The target is a DUF1364 domain-containing protein, of which this sequence may be a single domain: MKIVSKKLRDSARDQDCTLRLDGCRFSPEFTVLCHLPVGMKGVGLKSPDLFAVFGCDHCHAVIDGRAHGHYTEADLLRALAETQMIWVRMGLLKIQGVAA
The binder is a nanobody, numbered sequentially along its chain, and its starting sequence is: EVQLVESGGGQVETGGSLRLSCQASGSTSSILIDAWFRQRPGKEREFVATILLIVGSTTYGSSVKGRFTISRDNAKSTVYLQMNSLKPEDTAVYYCYAVEEGGTSWGQGTQVTVSS

Backbone model:
């Protein structure tokens, strides 16, 4: 059971977009949990919500291929790390050897 | 800040193997993600592999999946890329990339040349 999946999805509420691509709304009103594109999902985990970032409606559409825009996989990894650190600060994840 | 230094590049025949290393120094306990990227001649830098340290998960680019393996020795703060069944298309400069709480870092790269 992925006991944190709903909490991870809800965690995006009112958070800043971590993608911050060209055209980003920069408004927390539109932020949702955005799963990373194919090829970025983790091996050995069954929670796709852990391979996700906070994205505004524009940035979400860009990484999904629904809107025009440029991004790199390095952008996705940066956004993923930032999102996971926010989860650590919220108490939703724990870094090994560091209390959240 | 972390500093990243790649090593292990060189020339190898098609079908051969190489192991790349990326030694991290500085504030290495703050690293959240380690990754390998490569830049093939005339192309943009592209994703190869990543290891997510919080959850211990790995992900690979489609062109290398099944042939390359990323791993990490936490005690040495060193990330490895084991490259097997090498092809001429794998010829590139390979870069280590780390994301930490305060930013991102790139290594200066190591050349891999796969000869036919």
């Amino acid at each position: 059971m992925k006991i944190v999946s709903k909490k991870l999805r809800d965690s995006a509420r009112d958070q800043d977009c971590t993608l911050r691509l060209d055209g980003c709304r920069f408004s927390p009103e539109f932020t949702v949990l955005c799963h990373l594109p194919v090829g970025m999902k983790g091996v050995g985990l069954k929670s796709p919500d852990l391979f996700a970032v906070f994205g505004c409606d524009h940035c979400h559409a860009v990484i999904d291929g629904r809107a025009h825009g440029h991004y790199t996989e390095a952008d996705l990894l940066r956004a993923l790390a930032e999102t996971q650190m926010i989860w650590v600060r919220m108490g939703l994840l724990k870094i090994q050897g560091v209390a959240a | 800040e972390v500093q990243l230094v790649e090593s292990g590049g060189g020339q190898v025949e098609t079908g051969g193997s190489l192991r790349l290393s990326c030694q991290a120094s500085g504030s290495t306990s703050s690293i959240l993600i380690d990754a390998w990227f490569r830049q093939r001649p005339g192309k943009e830098r592209e994703f190869v592999a990543t290891i997510l340290l919080i959850v211990g998960s790995t992900t690979y680019g489609s062109s290398v999946k099944g042939r390359f393996t990323i791993s990490r020795d936490n005690a040495k703060s060193t990330v490895y890329l084991q490259m097997n069944s090498l092809k001429p298309e794998d010829t590139a400069v390979y870069y280590c990339y780390a994301v930490e709480e305060g930013g991102t870092s790139w290594g200066q790269g190591t050349q891999v040349t796969v000869s036919s």
The structures described here are computed, and the direction of each change in binding is likewise a prediction that no measurement has confirmed.

The first variant, made on the starting design, carries T50->R in CDR2, and the mutation is predicted to be strongly harmful. In the starting design, the binder's T50 packs against the target's L77. With R50 the model no longer settles on a reliable placement of the binder. A likely reason is that R is much larger than T and carries a charge, which suits a hydrophobic neighbor like L77 poorly. The starting design remains the running best.

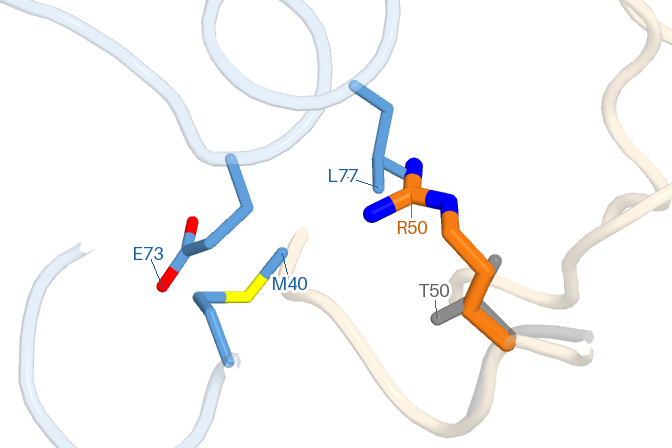
Close-up of T50->R laid onto the earlier design's pose, with the old side chain gray, the new one orange, and target residues M40, E73 and L77 blue. Dashes in these pictures mark polar contacts in a single prediction; a bond that most other predictions lack is treated as absent in the text.

Next comes V55->I, also in CDR2, and this mutation is predicted to be helpful. V55 makes only slight contact with the target's L50, whereas I55 packs against F51 and L93. I is one carbon larger than V and just as hydrophobic, so the gain probably comes from fuller contact with these nonpolar target residues. I55 is carried forward in the new running best.

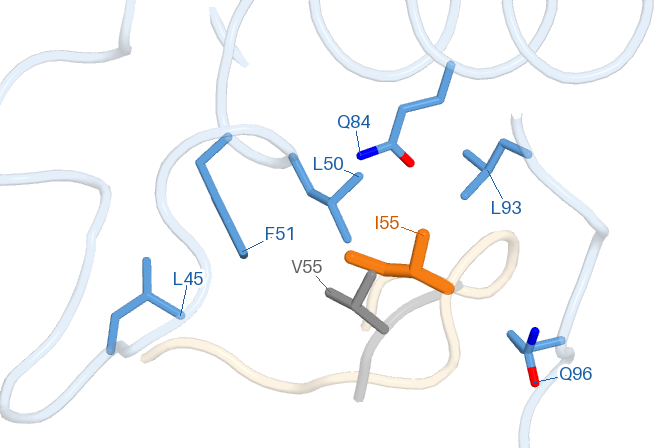
Close-up of V55->I with target residues L45, L50, F51, Q84, L93 and Q96.

In CDR3, Y97->H is predicted to be strongly harmful. The side chain of Y97 hydrogen-bonds to the backbone of the target's A74, and it also packs on A74 and L77. With H97, the predicted complex loses its confidence. H is smaller and more polar than Y, so it may not be able to replace both the packing and the hydrogen bond. Y97 stays.

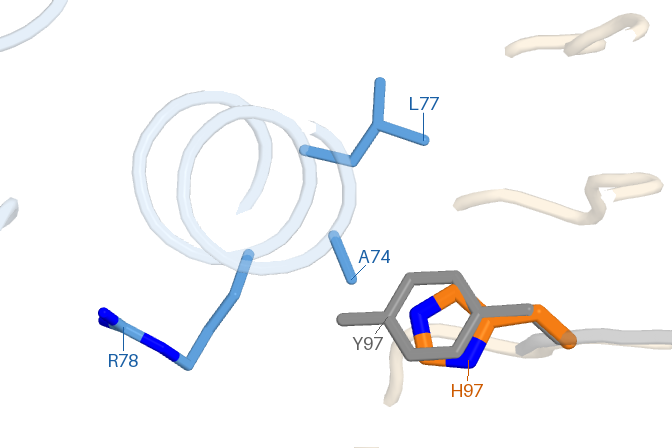
Close-up of Y97->H laid onto the earlier design's pose, with target residues A74, L77 and R78.

S57->H, back in CDR2, is predicted to be harmless, leaving binding about the same. S57 lies at the edge of the contact, lightly touching the target's F51 and V98, while H57 packs on F51. The added contact brings no predicted benefit, and the contacts don't show why. The running best keeps S57.

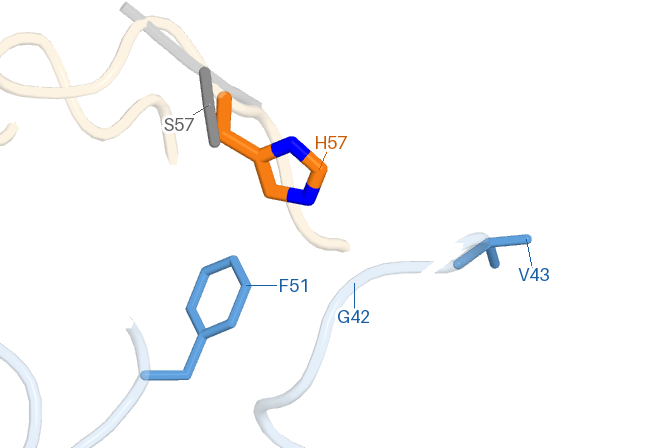
Close-up of S57->H with target residues G42, V43 and F51.

L52->S, another CDR2 mutation, is predicted to be strongly harmful. L52 packs on the target's F51 and L80, both hydrophobic. S52 leaves the model without a dependable binding pose. S is small and polar, so the loss of nonpolar contact is a plausible cause. L52 is retained.

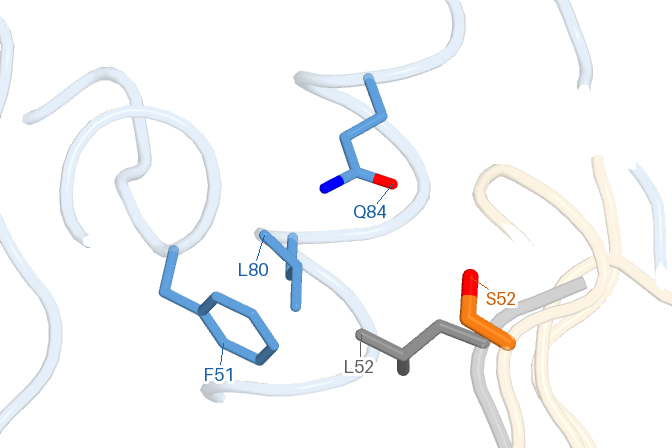
Close-up of L52->S laid onto the earlier design's pose, with target residues F51, L80 and Q84.

The double variant L52->N + Y97->N is predicted to be strongly harmful. It replaces the L that packs on F51 and L80 together with the Y that packs on A74 and L77 and bonds to the A74 backbone. No trustworthy pose remains. Both replacements are smaller and more polar, which probably costs hydrophobic contact, but the pair alone can't show how much each mutation contributes. Neither is kept.

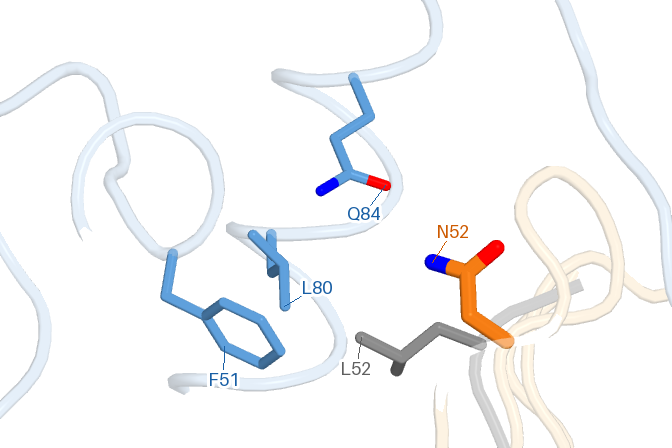
Close-up of L52->N, from the variant that also carries Y97->N, laid onto the earlier design's pose, with target residues F51, L80 and Q84.

L52->T is predicted to be strongly harmful as well. The contacts at stake are again those of L52 with the target's F51 and L80, and with T52 the predicted placement becomes unreliable. T has a methyl group but is smaller and more polar than L, so it probably fills the space between these residues less well. The running best doesn't change.

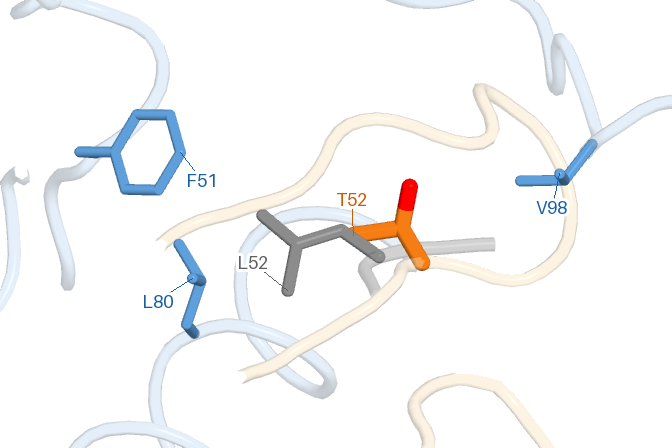
Close-up of L52->T laid onto the earlier design's pose, with target residues F51, L80 and V98.

L52->N now appears by itself, and it is predicted to be strongly harmful. This separates it from Y97->N: replacing L52 with N is enough to cost the model its confidence in the complex. N's polar side chain is probably a poor substitute for L against F51 and L80. The effect of Y97->N alone remains unknown. L52 stays in place.

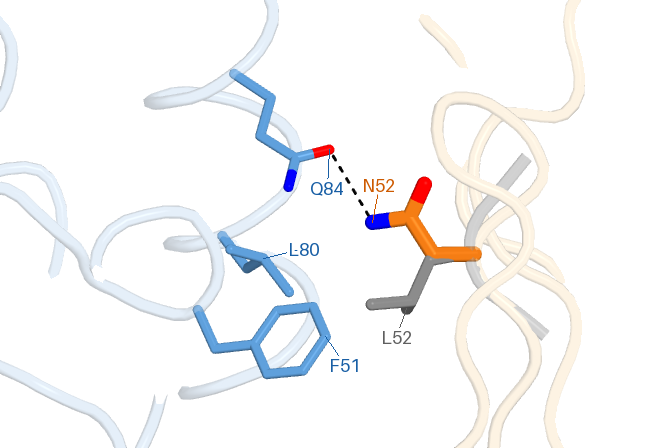
Close-up of L52->N as a single mutation, with target residues F51, L80 and Q84.

At the neighboring CDR2 position 54, I54->S is predicted to be strongly harmful. I54 packs on the target's Q84 and M85, and its backbone hydrogen-bonds to the backbone of Q96. With S54 the pose can't be trusted. Since S also has a backbone, the likelier loss is the bulk and hydrophobicity of the I side chain. I54 is kept.

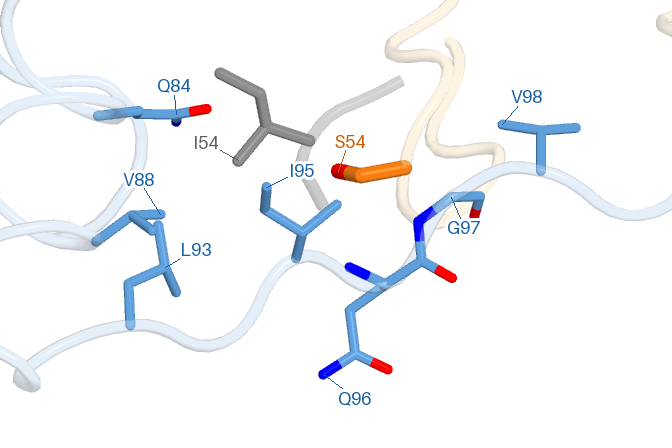
Close-up of I54->S laid onto the earlier design's pose, with target residues Q84, V88, L93, I95, Q96, G97 and V98.

The variant L53->M + Y97->M pairs CDR2 with CDR3 and is predicted to be harmful, though less severely than I54->S. Position 53 changes little, going from light contact with I95, Q96 and G97 to light contact with Q96. M97 still packs on L77 but loses both its packing on A74 and the hydrogen bond to that residue's backbone. Elsewhere, I54 gains contact with L93 and T104 loses contact with R78. M can't offer Y's hydroxyl group, which may explain part of the loss, but the two mutations aren't separated. The running best stands.

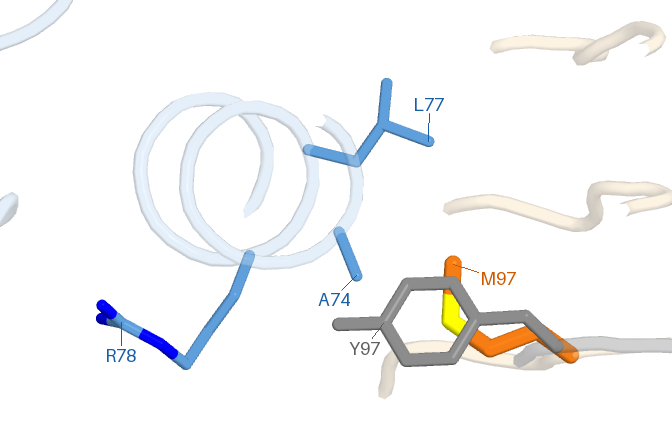
Close-up of Y97->M, from the variant that also carries L53->M, with target residues A74, L77 and R78.

L52->E + T104->E is predicted to be strongly harmful. Before the change, L52 packs on F51 and L80, while T104 in CDR3 packs on the target's R78. Afterward the model finds no pose it can support. Placing a charged E beside F51 and L80 is a likely problem, but T104->E isn't tested alone, so its share is unknown. Both original residues remain.

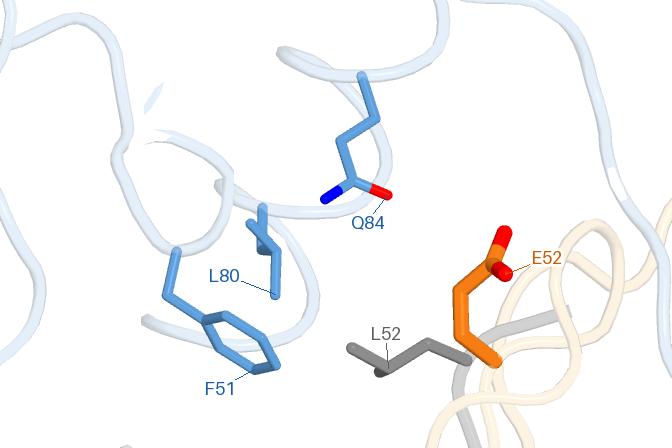
Close-up of L52->E, from the variant that also carries T104->E, laid onto the earlier design's pose, with target residues F51, L80 and Q84.

L52->G is predicted to be strongly harmful. G has no side chain beyond a hydrogen atom, so it can't replace L52's packing on F51 and L80, and the predicted complex again becomes unreliable. Losing that hydrophobic bulk is the simplest explanation. L52 is still part of the running best.

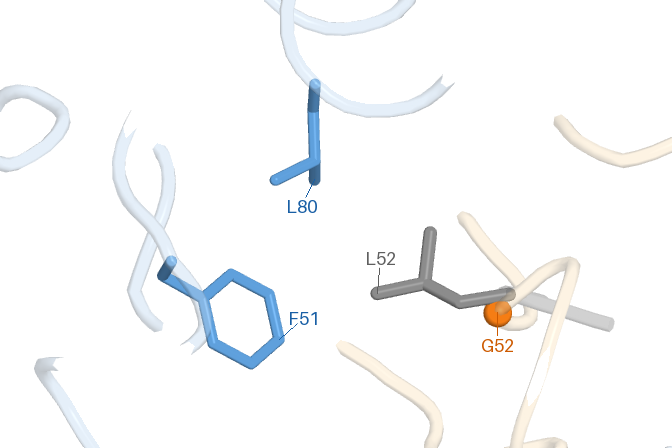
Close-up of L52->G laid onto the earlier design's pose, with target residues F51 and L80.

I51->F + I54->S is predicted to be strongly harmful. I51 packs on the target's V98, and I54 on Q84 and M85. Confidence in the pose is lost, as it is with I54->S alone, so that mutation may be sufficient to explain the result. Whether I51->F helps, hurts or does nothing can't be read from this pair. Neither change is adopted.

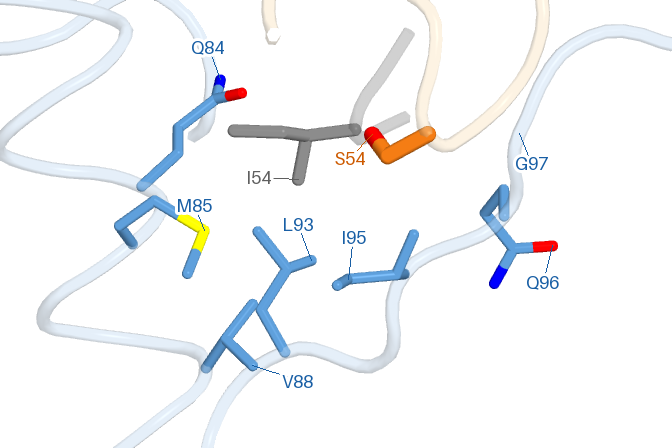
Close-up of I54->S, from the variant that also carries I51->F, laid onto the earlier design's pose, with target residues Q84, M85, V88, L93, I95, Q96 and G97.

T59->V, near the end of CDR2, is predicted to be helpful. T59 packs on the target's M40 and K41. V59 keeps both contacts and adds F51, while I54 also gains contact with L93. V is close to T in size but lacks its hydroxyl group, so it probably suits this partly hydrophobic surface better. V59 joins I55 in the new running best.

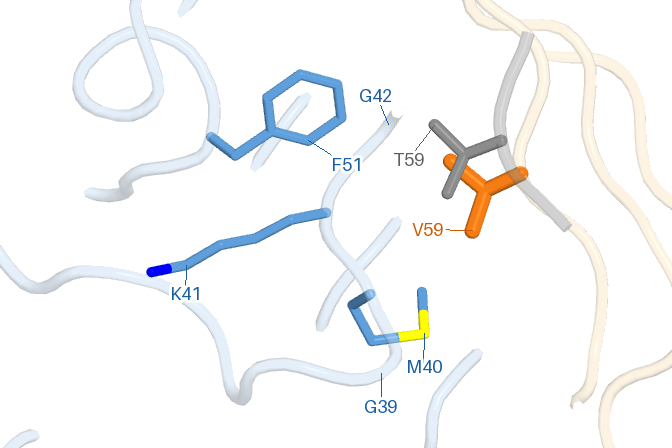
Close-up of T59->V with target residues G39, M40, K41, G42 and F51.

I55->V + E101->L is predicted to be harmful. V55 keeps its packing on L93 but loses F51 and Q84, in line with its smaller size. In CDR3, E101 only brushes M85 in the running best, whereas L101 packs on it, and L53 gains contact with V98. These gains don't offset whatever is lost, and E101->L can't be judged separately. I55 and E101 are retained.

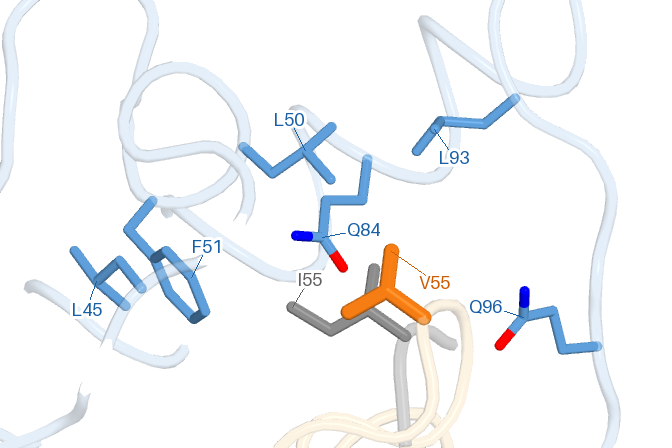
Close-up of I55->V, from the variant that also carries E101->L, with target residues L45, L50, F51, Q84, L93 and Q96.

D34->E + L52->D is predicted to be helpful. Position 34, in CDR1, has no steady target contact before or after. At position 52, D gives up L's packing on F51 and L80 and forms a hydrogen bond to Q84. Nearby, I33 gains contact with L80, and I51 and L53 with V98, while I54 loses L93 and I95. The new contacts may compensate for the lost packing, but they don't fully explain why D succeeds where other polar residues fail, and the contribution of D34->E is unresolved. Both mutations enter the running best.

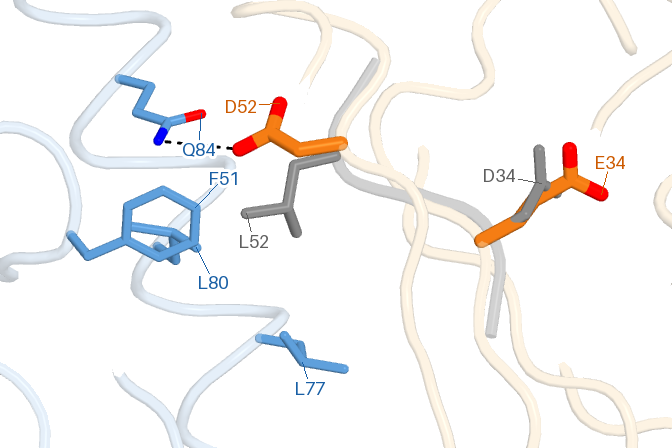
Close-up of L52->D and D34->E with target residues F51, L77, L80 and Q84.

D52->S, made on that design, is predicted to be harmful. S52 still hydrogen-bonds to Q84, and I55 even gains packing on Q84. The hydrogen bond alone therefore doesn't account for D52's advantage. S is smaller and lacks D's negative charge, either of which could matter, but the listed contacts don't settle it. D52 stays.

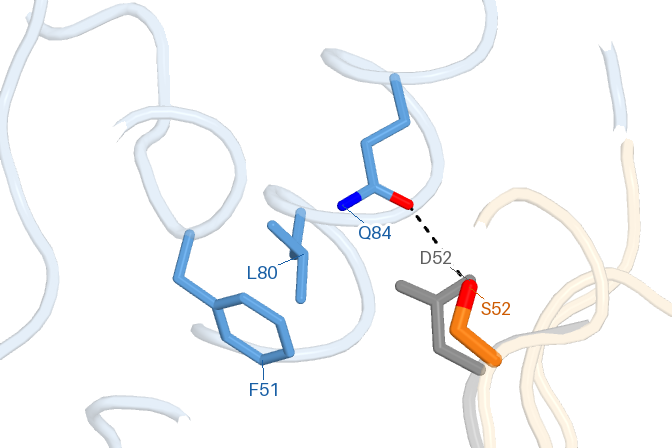
Close-up of D52->S with target residues F51, L80 and Q84.

The overall best is the design carrying D34->E, L52->D, V55->I and T59->V, which is predicted to bind far better than the starting design: EVQLVESGGGQVETGGSLRLSCQASGSTSSILIEAWFRQRPGKEREFVATIDLIIGSTVYGSSVKGRFTISRDNAKSTVYLQMNSLKPEDTAVYYCYAVEEGGTSWGQGTQVTVSS

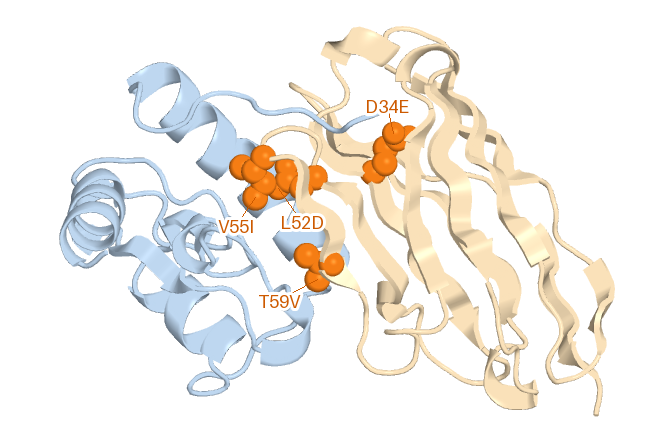
The whole final complex, with the target pale blue, the binder pale orange, and the side chains that differ from the start shown as orange spheres.

The predictions favor a binder that meets this target with a mostly hydrophobic surface. In the final model, L32, I33 and V99 pack around the target's L77, L80, A81 and M85, while F37, F47 and W106 cover the area around A74. These positions aren't mutated here, so their importance is inferred from contacts alone.

In CDR2, position 54 favors a bulky hydrophobic residue such as I, and S should be avoided. Position 55 favors I over V, a preference seen directly in one variant and consistent with a later, mixed one. Position 59 favors V over T beside M40, K41 and F51. Position 50 suits a small residue like T near L77, and R is a poor choice.

Position 52 calls for more caution. With L as the starting point, S, N, T and G are each predicted to be strongly harmful, as is E when paired with T104->E. D is favored only in the later design, where it arrives with D34->E, and changing it to S is then predicted to be harmful. The lesson is specific to D in that setting, and doesn't extend to polar residues in general.

In CDR3, Y97 is best kept, since it combines aromatic packing on A74 and L77 with a side-chain hydrogen bond to the A74 backbone. H is predicted to be strongly harmful there, while M and N appear only in harmful pairs. E101 forms a salt bridge with the target's R89 in the final model, which is a reason to keep its negative charge, although no variant tests that alone.